# Mutational analysis of a nanobody designed against a DUF3806 protein

The target was a DUF3806 domain-containing protein from Myxococcota.

Target sequence: MDAVRRQLRDHADGLVRTLARVGIELEYDHAGVAAVDRYIEANRALWSADDCDRMALAIGAFVGECMVAVYGGQWREDAERGPGVHLPAADITAFPLTKAGKHIRGDHSDSVASFFDVAGAIIAKGGIDRM

Starting nanobody, numbered sequentially: QVQLQESGGGLVQAGGSLRLSCAASGHTSSINIVGWFRQAPGKEREFVGAIRYLGGSPSYADSVKDRFTISRDNAKNTVYLEMNNLKPEDTAVYYCAASTRVYGYTSYAENYNYWGQGTQVTVSS

In silico complex, binder last:
Amino acid sequence: MDAVRRQLRDHADGLVRTLARVGIELEYDHAGVAAVDRYIEANRALWSADDCDRMALAIGAFVGECMVAVYGGQWREDAERGPGVHLPAADITAFPLTKAGKHIRGDHSDSVASFFDVAGAIIAKGGIDRM
Amino acid sequence: QVQLQESGGGLVQAGGSLRLSCAASGHTSSINIVGWFRQAPGKEREFVGAIRYLGGSPSYADSVKDRFTISRDNAKNTVYLEMNNLKPEDTAVYYCAASTRVYGYTSYAENYNYWGQGTQVTVSS
Repeated sequence: MDAVRRQLRDHADGLVRTLARVGIELEYDHAGVAAVDRYIEANRALWSADDCDRMALAIGAFVGECMVAVYGGQWREDAERGPGVHLPAADITAFPLTKAGKHIRGDHSDSVASFFDVAGAIIAKGGIDRM
Repeated sequence: QVQLQESGGGLVQAGGSLRLSCAASGHTSSINIVGWFRQAPGKEREFVGAIRYLGGSPSYADSVKDRFTISRDNAKNTVYLEMNNLKPEDTAVYYCAASTRVYGYTSYAENYNYWGQGTQVTVSS
């Protein structure tokens, strides 16, 4: 699992460097997720099919690392569905790579920013409900 | 721009073993999943198993679990399907397929962008 986390972090860091070259500064936080959401909206119509798959990996890894940093998430492997982020506080697993791919393909109900916000809301309710 | 070449098919007696190879060429850095599918005459194509390049964890159809093993040699851009304790119902054309997607279920054939031409496996009783 450590090697998979390193690969995912490397993809996320690569995105950070790429976007910095065009004046978009990313941090691993809520604002960073909002920024990549806007980046998808601005660019997805211009992306080839190969671009879409590559960006799904980079953006999904970035959003997942934000879930690690902000929500205390832990990457977990799932052979059928791919890498997910387990959120211990709510005992759920989120799939940011899948969400990024869906958002990029243009399904308006699928947004990485909304996905990230919903995960935070579930954690807050799960923590409260467990009391 | 990815090409897949299967090899290793043939005729084998029930209870025997075969190893299939799926060699990838072209833009192999875009591959994230390699899957194996099979199709017997008059039947629909079915999922056999797959391996994700990220993490390296294989998955298998229930019918082949514990008999088949998928492995990967990154240096050779090759994925292997090791088939043990073969049964007559394993007789089929075996296809390897590659996906550029990092998401979605490995068992869904529509998630695969590239397909090999297939190799025949025949298991006699």

All structures and binding outcomes described here were predicted computationally rather than measured.

## 1. p.Val102Tyr + p.Tyr103Asp

This CDR3 variant was predicted to leave the complex about as stable as with the parent, initially the starting nanobody, and was not kept. Val102 had packed against target Leu57 and Leu97; tyrosine retained only Leu57. Tyr103 had rested on target Ala56, Leu97, Thr98 and Gly101 and hydrogen-bonded to Arg105. Aspartate kept the Thr98 contact and formed a salt bridge with Arg105, perhaps offsetting the lost packing.

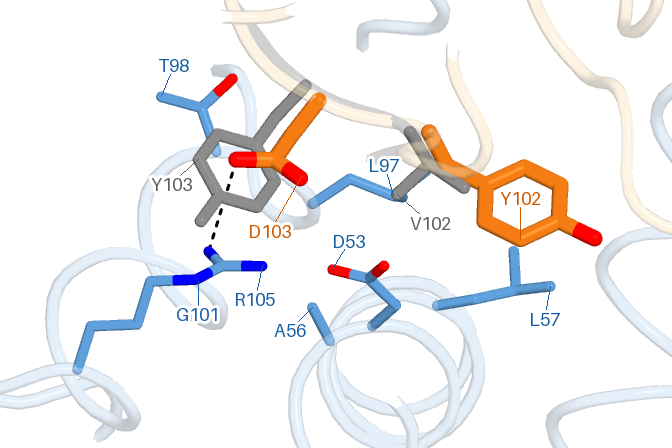
Mutations p.Val102Tyr + p.Tyr103Asp near target Leu57, Leu97 and Arg105, with old side chains gray, new ones orange and target residues blue. Only one of the repeated predictions is pictured each time, with dashes for its possible hydrogen bonds; a bond that most other predictions lack is treated as absent in the text.

## 2. p.Thr100Tyr

The mutation was computed to be unfavorable. Thr100 in CDR3 had packed against and hydrogen-bonded to target Asp53, whereas tyrosine could not be placed reliably. Its long ring probably could not reproduce threonine's close-range bond.

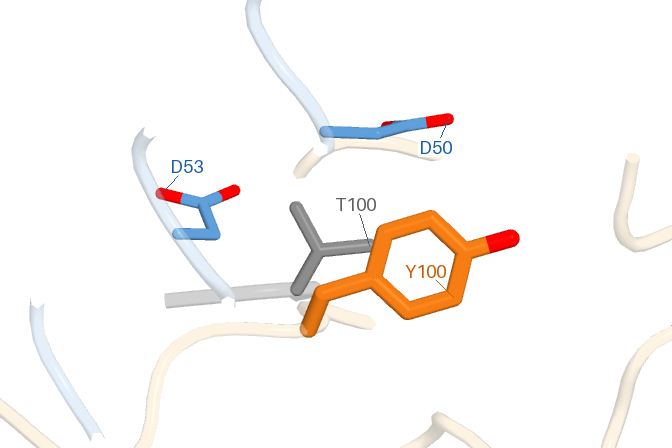
Mutation p.Thr100Tyr beside target Asp50 and Asp53.

## 3. p.Tyr105Lys

Lysine at this CDR3 position was computed to be roughly neutral and was not adopted. Tyr105 had lain against target Glu80 and Arg81; lysine touched only Glu80, without a salt bridge. New contacts elsewhere, including a hydrogen bond from binder Ser107 to target Glu80, may have compensated.

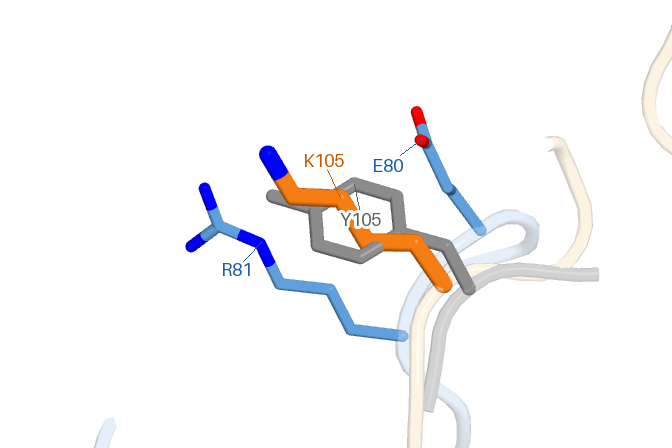
Mutation p.Tyr105Lys with target Glu80 and Arg81.

## 4. p.Ser57Pro + p.Val102Leu

Together, these mutations were predicted to destabilize the complex greatly. Ser57 in CDR2 had hydrogen-bonded to target Glu77, and Val102 had contacted target Leu57 and Leu97; neither replacement had a dependable position. Proline lacks a hydroxyl and restricts the backbone, a plausible liability, although leucine's share remained unknown.

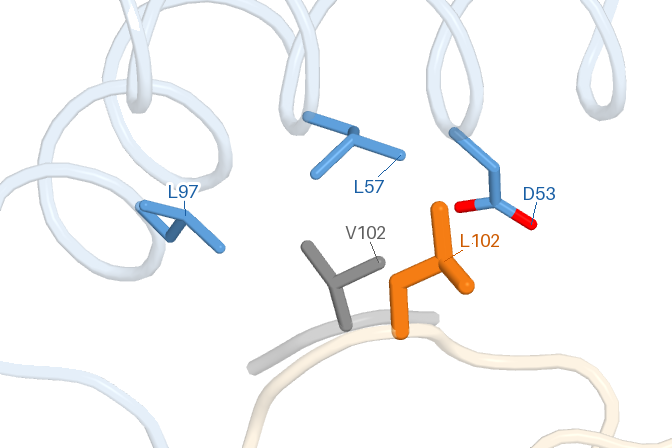
Mutation p.Val102Leu near target Asp53, Leu57 and Leu97.

## 5. p.Asn32Val + p.Tyr103Thr

This pair was computed to be unfavorable. Asn32 in CDR1 had only grazed target Leu57, whereas Tyr103 had spanned the surface from target Ala56 to Arg105. The new arrangement was uncertain, but threonine may have been too short to replace the ring's packing or reach the arginine.

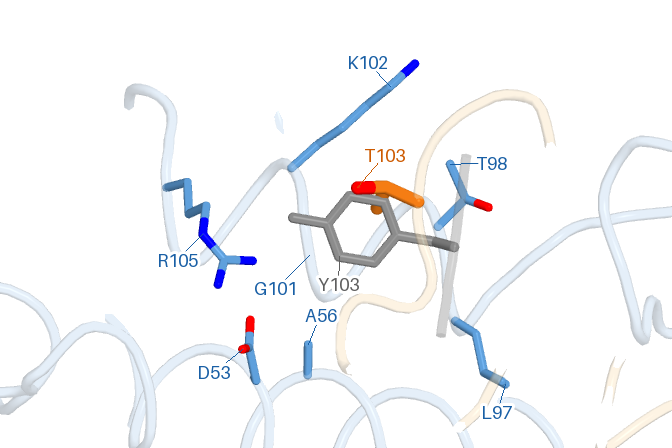
Mutation p.Tyr103Thr among target Ala56, Leu97, Thr98 and Arg105.

## 6. p.Leu54Ala + p.Gly55Asp

Strong destabilization was predicted for this CDR2 variant. Leu54 had packed on target Gln7, Leu8 and Pro83, while Gly55 had skimmed target Val4, Gln7 and Glu77. Neither new residue was reliably positioned. Alanine removed hydrophobic surface and aspartate may have added charge near target Glu77; either could have been responsible.

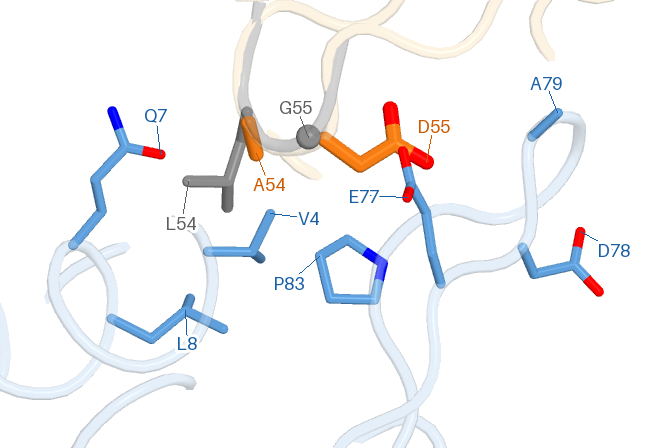
Mutations p.Leu54Ala + p.Gly55Asp, overlaid on the parent's pose, near target Gln7, Leu8, Glu77 and Pro83.

## 7. p.Gly56Glu

This mutation was predicted to stabilize the complex, and the variant became the parent. Gly56 in CDR2 had merely brushed target Glu77. Glutamate hydrogen-bonded to the backbone of target Met1, and its own backbone bonded to Glu77. These bonds apparently outweighed the repulsion between the two nearby carboxylates.

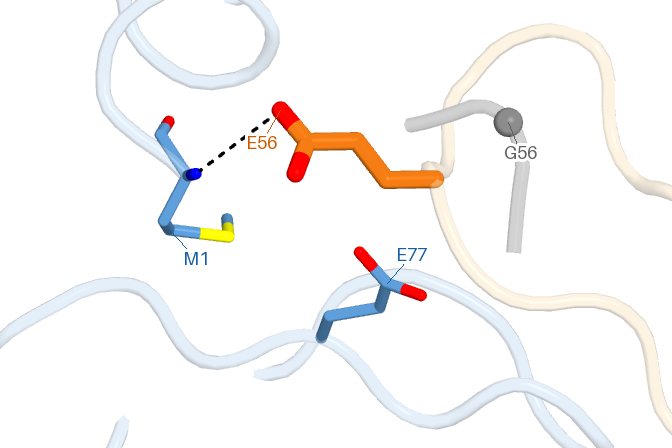
Mutation p.Gly56Glu with target Met1 and Glu77.

## 8. p.Arg101Asn + p.Gly104Asp

The two CDR3 mutations were computed to be highly unfavorable. Arg101 had stood near the like charge of target Arg105, and Gly104 had lightly touched target Glu80, Arg81 and Thr98. Neither replacement could be located with certainty. Any relief of repulsion was presumably outweighed, perhaps by giving position 104 a side chain.

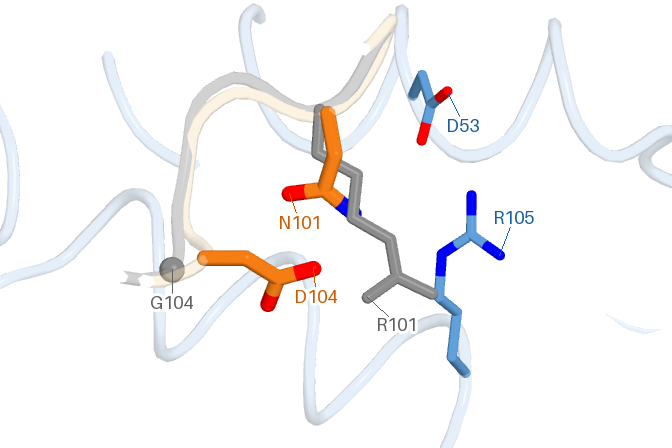
Mutations p.Arg101Asn + p.Gly104Asp with target Asp53 and Arg105.

## 9. p.Arg52Glu + p.Tyr103Asn

This combination was predicted to destabilize the complex severely. Arg52 in CDR2 had hydrogen-bonded to the backbone of target Ala79 and Glu80 and packed on Arg81 and Gly82. Glutamate cannot donate such bonds, and asparagine lacks the broad packing face of Tyr103. With both placements uncertain, the loss could not be apportioned.

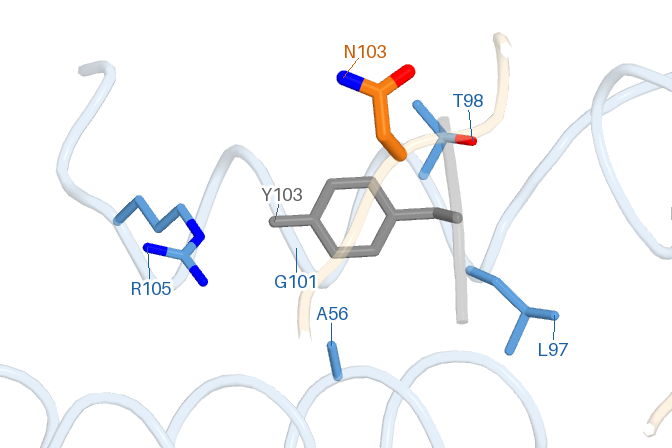
Mutation p.Tyr103Asn, overlaid on the parent's pose, near target Ala56, Leu97 and Arg105.

## 10. p.Tyr53Phe + p.Thr100Ile

Removing these two hydroxyls was computed to be very unfavorable. Tyr53 in CDR2 had grazed target Gln7; phenylalanine made no lasting contact. Ile100 only brushed target Asp50 and Asp53, forfeiting threonine's hydrogen bond, and binder Glu56 lost its bond to target Glu77. As in variant 2, the result suggested that this acidic patch preferred a small hydrogen-bond donor.

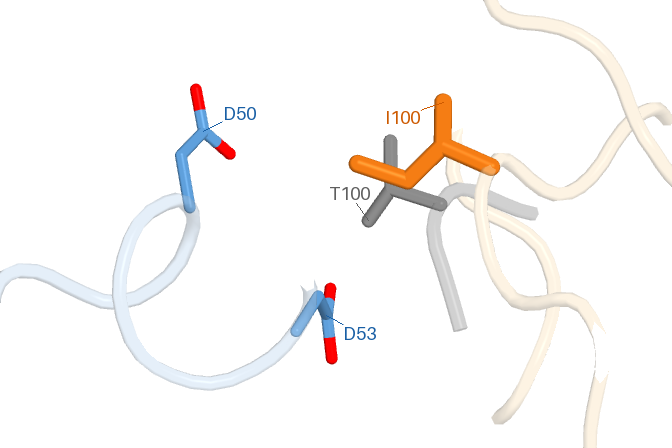
Mutation p.Thr100Ile beside target Asp50 and Asp53.

## 11. p.Ser59Asp + p.Gly104Asp

A large destabilization was predicted for the double aspartate variant. Ser59 in CDR2 had packed on target Ala79, and Gly104 had lain near target Glu80; neither aspartate had a trustworthy position. Repulsion from that glutamate was possible, as was distortion of CDR3 on losing glycine.

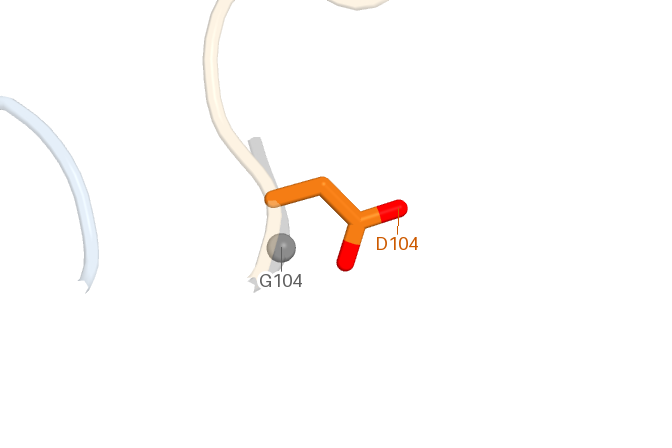
Mutation p.Gly104Asp overlaid on the parent's pose, with no target residue close enough to be drawn.

## 12. p.Glu56Met + p.Ser59Arg

These CDR2 mutations were computed to be unfavorable. Met56 gave up glutamate's hydrogen bonds and only grazed target Val4. Arg59 exchanged serine's contact with target Ala79 for packing and a salt bridge with Glu80, but binder Arg52 and Thr106 lost bonds to the backbone of target Ala79 and Glu80, respectively. The salt bridge apparently could not repay these losses.

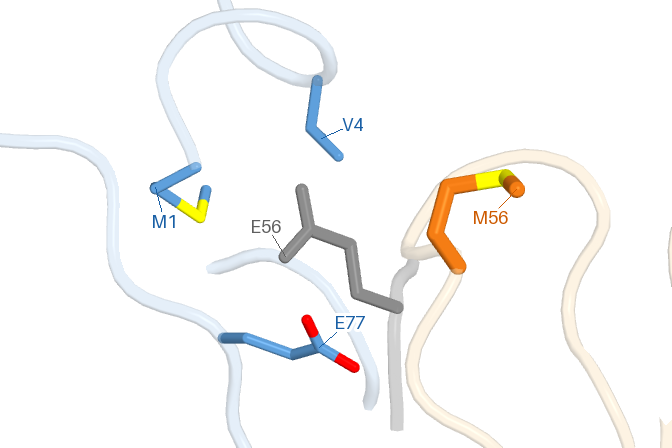
Mutation p.Glu56Met near target Met1, Val4 and Glu77.

## 13. p.Leu54Arg + p.Tyr103Leu

The variant was predicted to destabilize the complex sharply. In this parent, Leu54 had packed on target Gln7 and Leu57, and Tyr103 had retained its bond to target Arg105. The replacements were not reliably placed. Arginine may have suited a partly hydrophobic site poorly, while leucine could not make tyrosine's hydrogen bond.

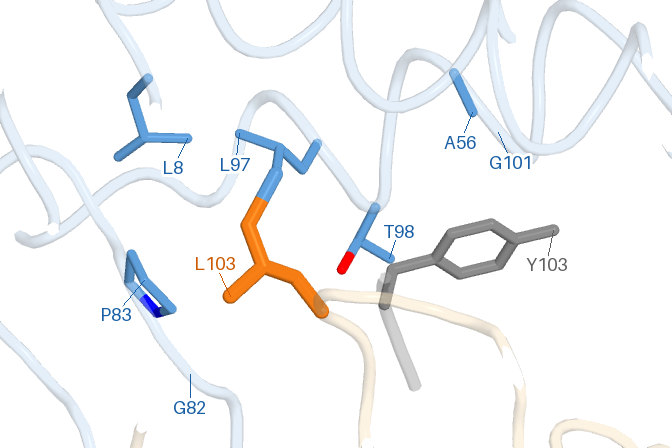
Mutation p.Tyr103Leu near target Ala56, Leu97, Thr98 and Gly101.

## 14. p.Tyr105Asp + p.Thr106Val

Changing these CDR3 neighbors was computed to be unfavorable. Tyr105 had packed on target Arg81, and Thr106 had shared a backbone-to-backbone hydrogen bond with target Glu80. Both replacements retained only glancing contacts. Since valine could in principle make the same backbone bond, aspartate may have pushed the loop away from Glu80.

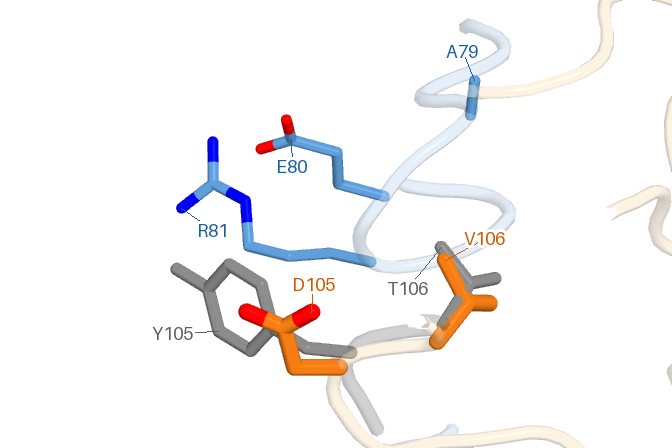
Mutations p.Tyr105Asp + p.Thr106Val with target Ala79, Glu80 and Arg81.

## 15. p.Val102Pro + p.Thr106Ile

This pair was predicted to stabilize the complex and was carried forward alongside Glu56. Pro102 kept valine's contact with target Leu57 but traded Leu97 for Asp53 and Ala56. Ile106 preserved threonine's packing and backbone bond with target Glu80 and added another bond to it. Binder Gly55 and Ser59 gained bonds to target Gln7 and Ala79, while binder Arg52 and Glu56 lost theirs to target Ala79 and Glu77. Proline may have stiffened CDR3 usefully, but neither mutation was tested alone.

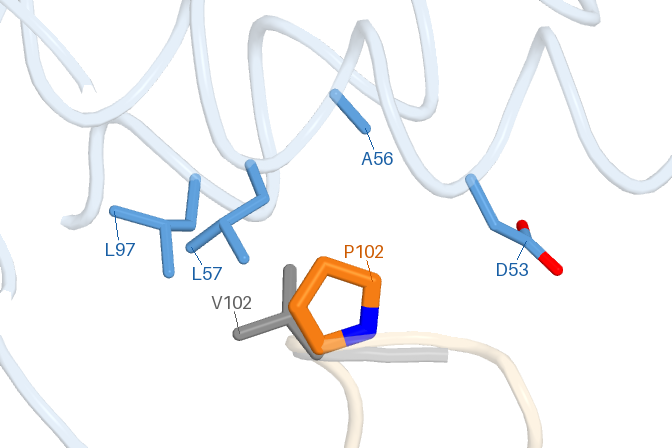
Mutation p.Val102Pro among target Asp53, Ala56, Leu57 and Leu97.

## 16. p.Gly104Arg

Arginine here was computed to be strongly unfavorable. Gly104 had made only faint contact with target Glu80, Arg81 and Thr98, and its replacement had no well-defined position. Together with both Asp104 variants, this suggested a need for glycine's small size or backbone freedom rather than a particular charge.

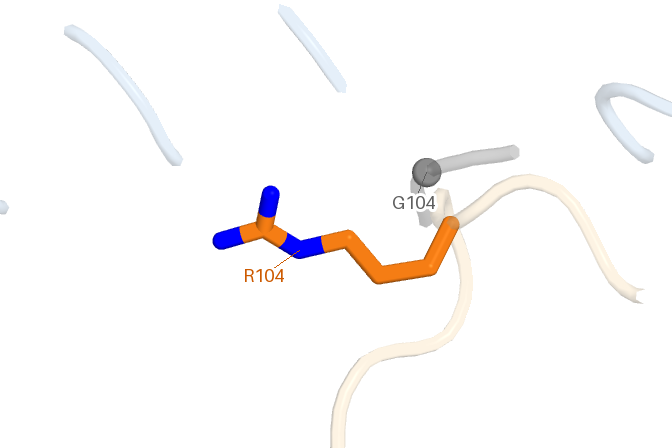
Mutation p.Gly104Arg, with no target residue near enough to be drawn.

## 17. p.Tyr105Phe

Predicted stability was essentially unchanged, so the parent was retained. Phenylalanine packed against target Glu80 and Arg81 just as tyrosine had, implying that the hydroxyl contributed little.

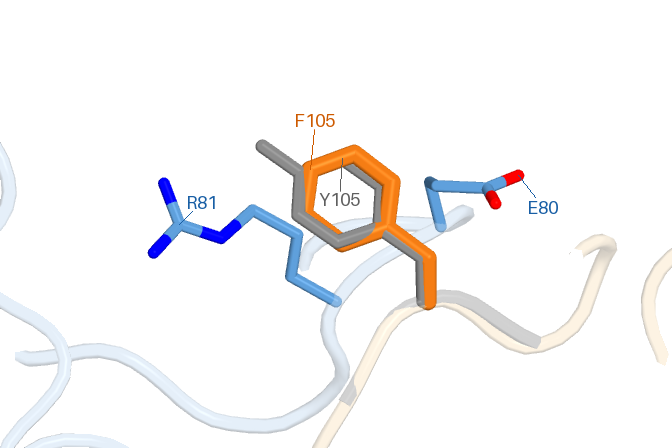
Mutation p.Tyr105Phe against target Glu80 and Arg81.

## 18. p.Pro58Thr + p.Tyr108Arg

The pair was computed to be favorable and was retained. Position 58 in CDR2 made no steady target contact before or after, and in CDR3 Arg108 only grazed target Glu80, where tyrosine had made no lasting contact. Binder Ser57 regained its hydrogen bond to target Glu77. Direct contacts explained little, though a freer CDR2 or attraction to Glu80 may have helped.

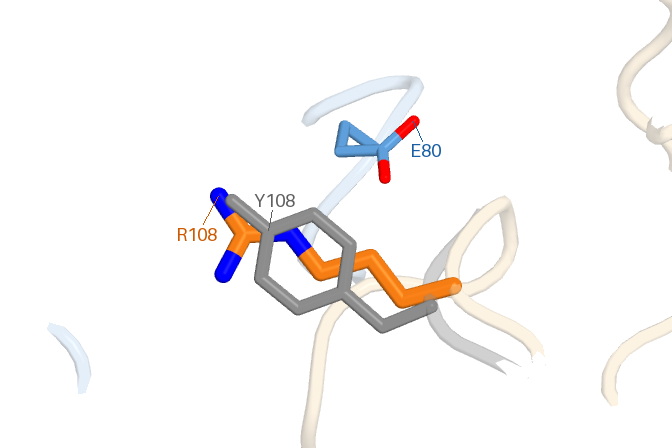
Mutation p.Tyr108Arg near target Glu80.

## The resulting design

Variant 18 was the best overall, carrying p.Gly56Glu + p.Pro58Thr + p.Val102Pro + p.Thr106Ile + p.Tyr108Arg. Its interface was confidently modelled, and its complex was predicted to be far more stable than the starting one.

Final nanobody: QVQLQESGGGLVQAGGSLRLSCAASGHTSSINIVGWFRQAPGKEREFVGAIRYLGESTSYADSVKDRFTISRDNAKNTVYLEMNNLKPEDTAVYYCAASTRPYGYISRAENYNYWGQGTQVTVSS

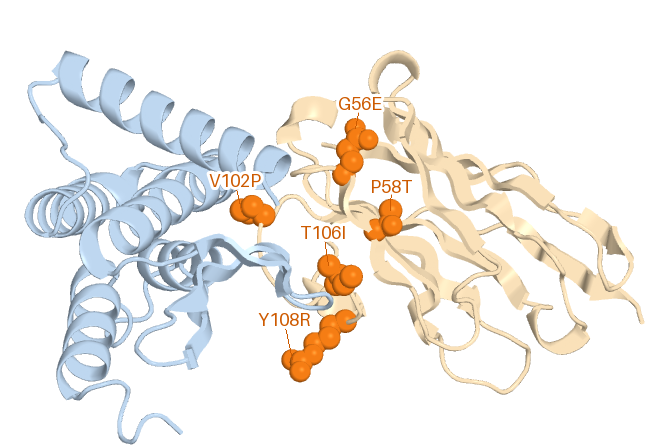
The final complex, with the target pale blue, the binder pale orange and side chains differing from the start as orange spheres.

## What the predictions favored

On the target's helices, the predictions favored a small hydrogen-bond donor at binder position 100 facing target Asp53, and compact Pro102 against target Ala56 and Leu57. Binder Tyr103 packed on target Leu97 and Thr98 while bonding to Arg105; its only tolerated replacement, aspartate alongside Tyr102, also engaged that arginine. Hydrophobic binder Leu54 covered target Val4, Gln7, Leu8 and Pro83.

Along the target segment from Glu77 to Gly82, the predictions favored a hydrogen-bond network from binder Arg52, Ser57, Ser59, Ser107 and the Ile106 backbone, much of it centered on target Glu80. Binder position 105 accepted tyrosine, phenylalanine or lysine. Binder Glu56 was favored over glycine, although it was not among the final interface's main contacts.

The clearest changes to avoid were a bulky residue at binder position 100 and replacement of Gly104. Evidence from paired mutations alone also argued against acidic residues at binder positions 52, 55, 59 and 105, proline at 57, and shortening or charging Leu54.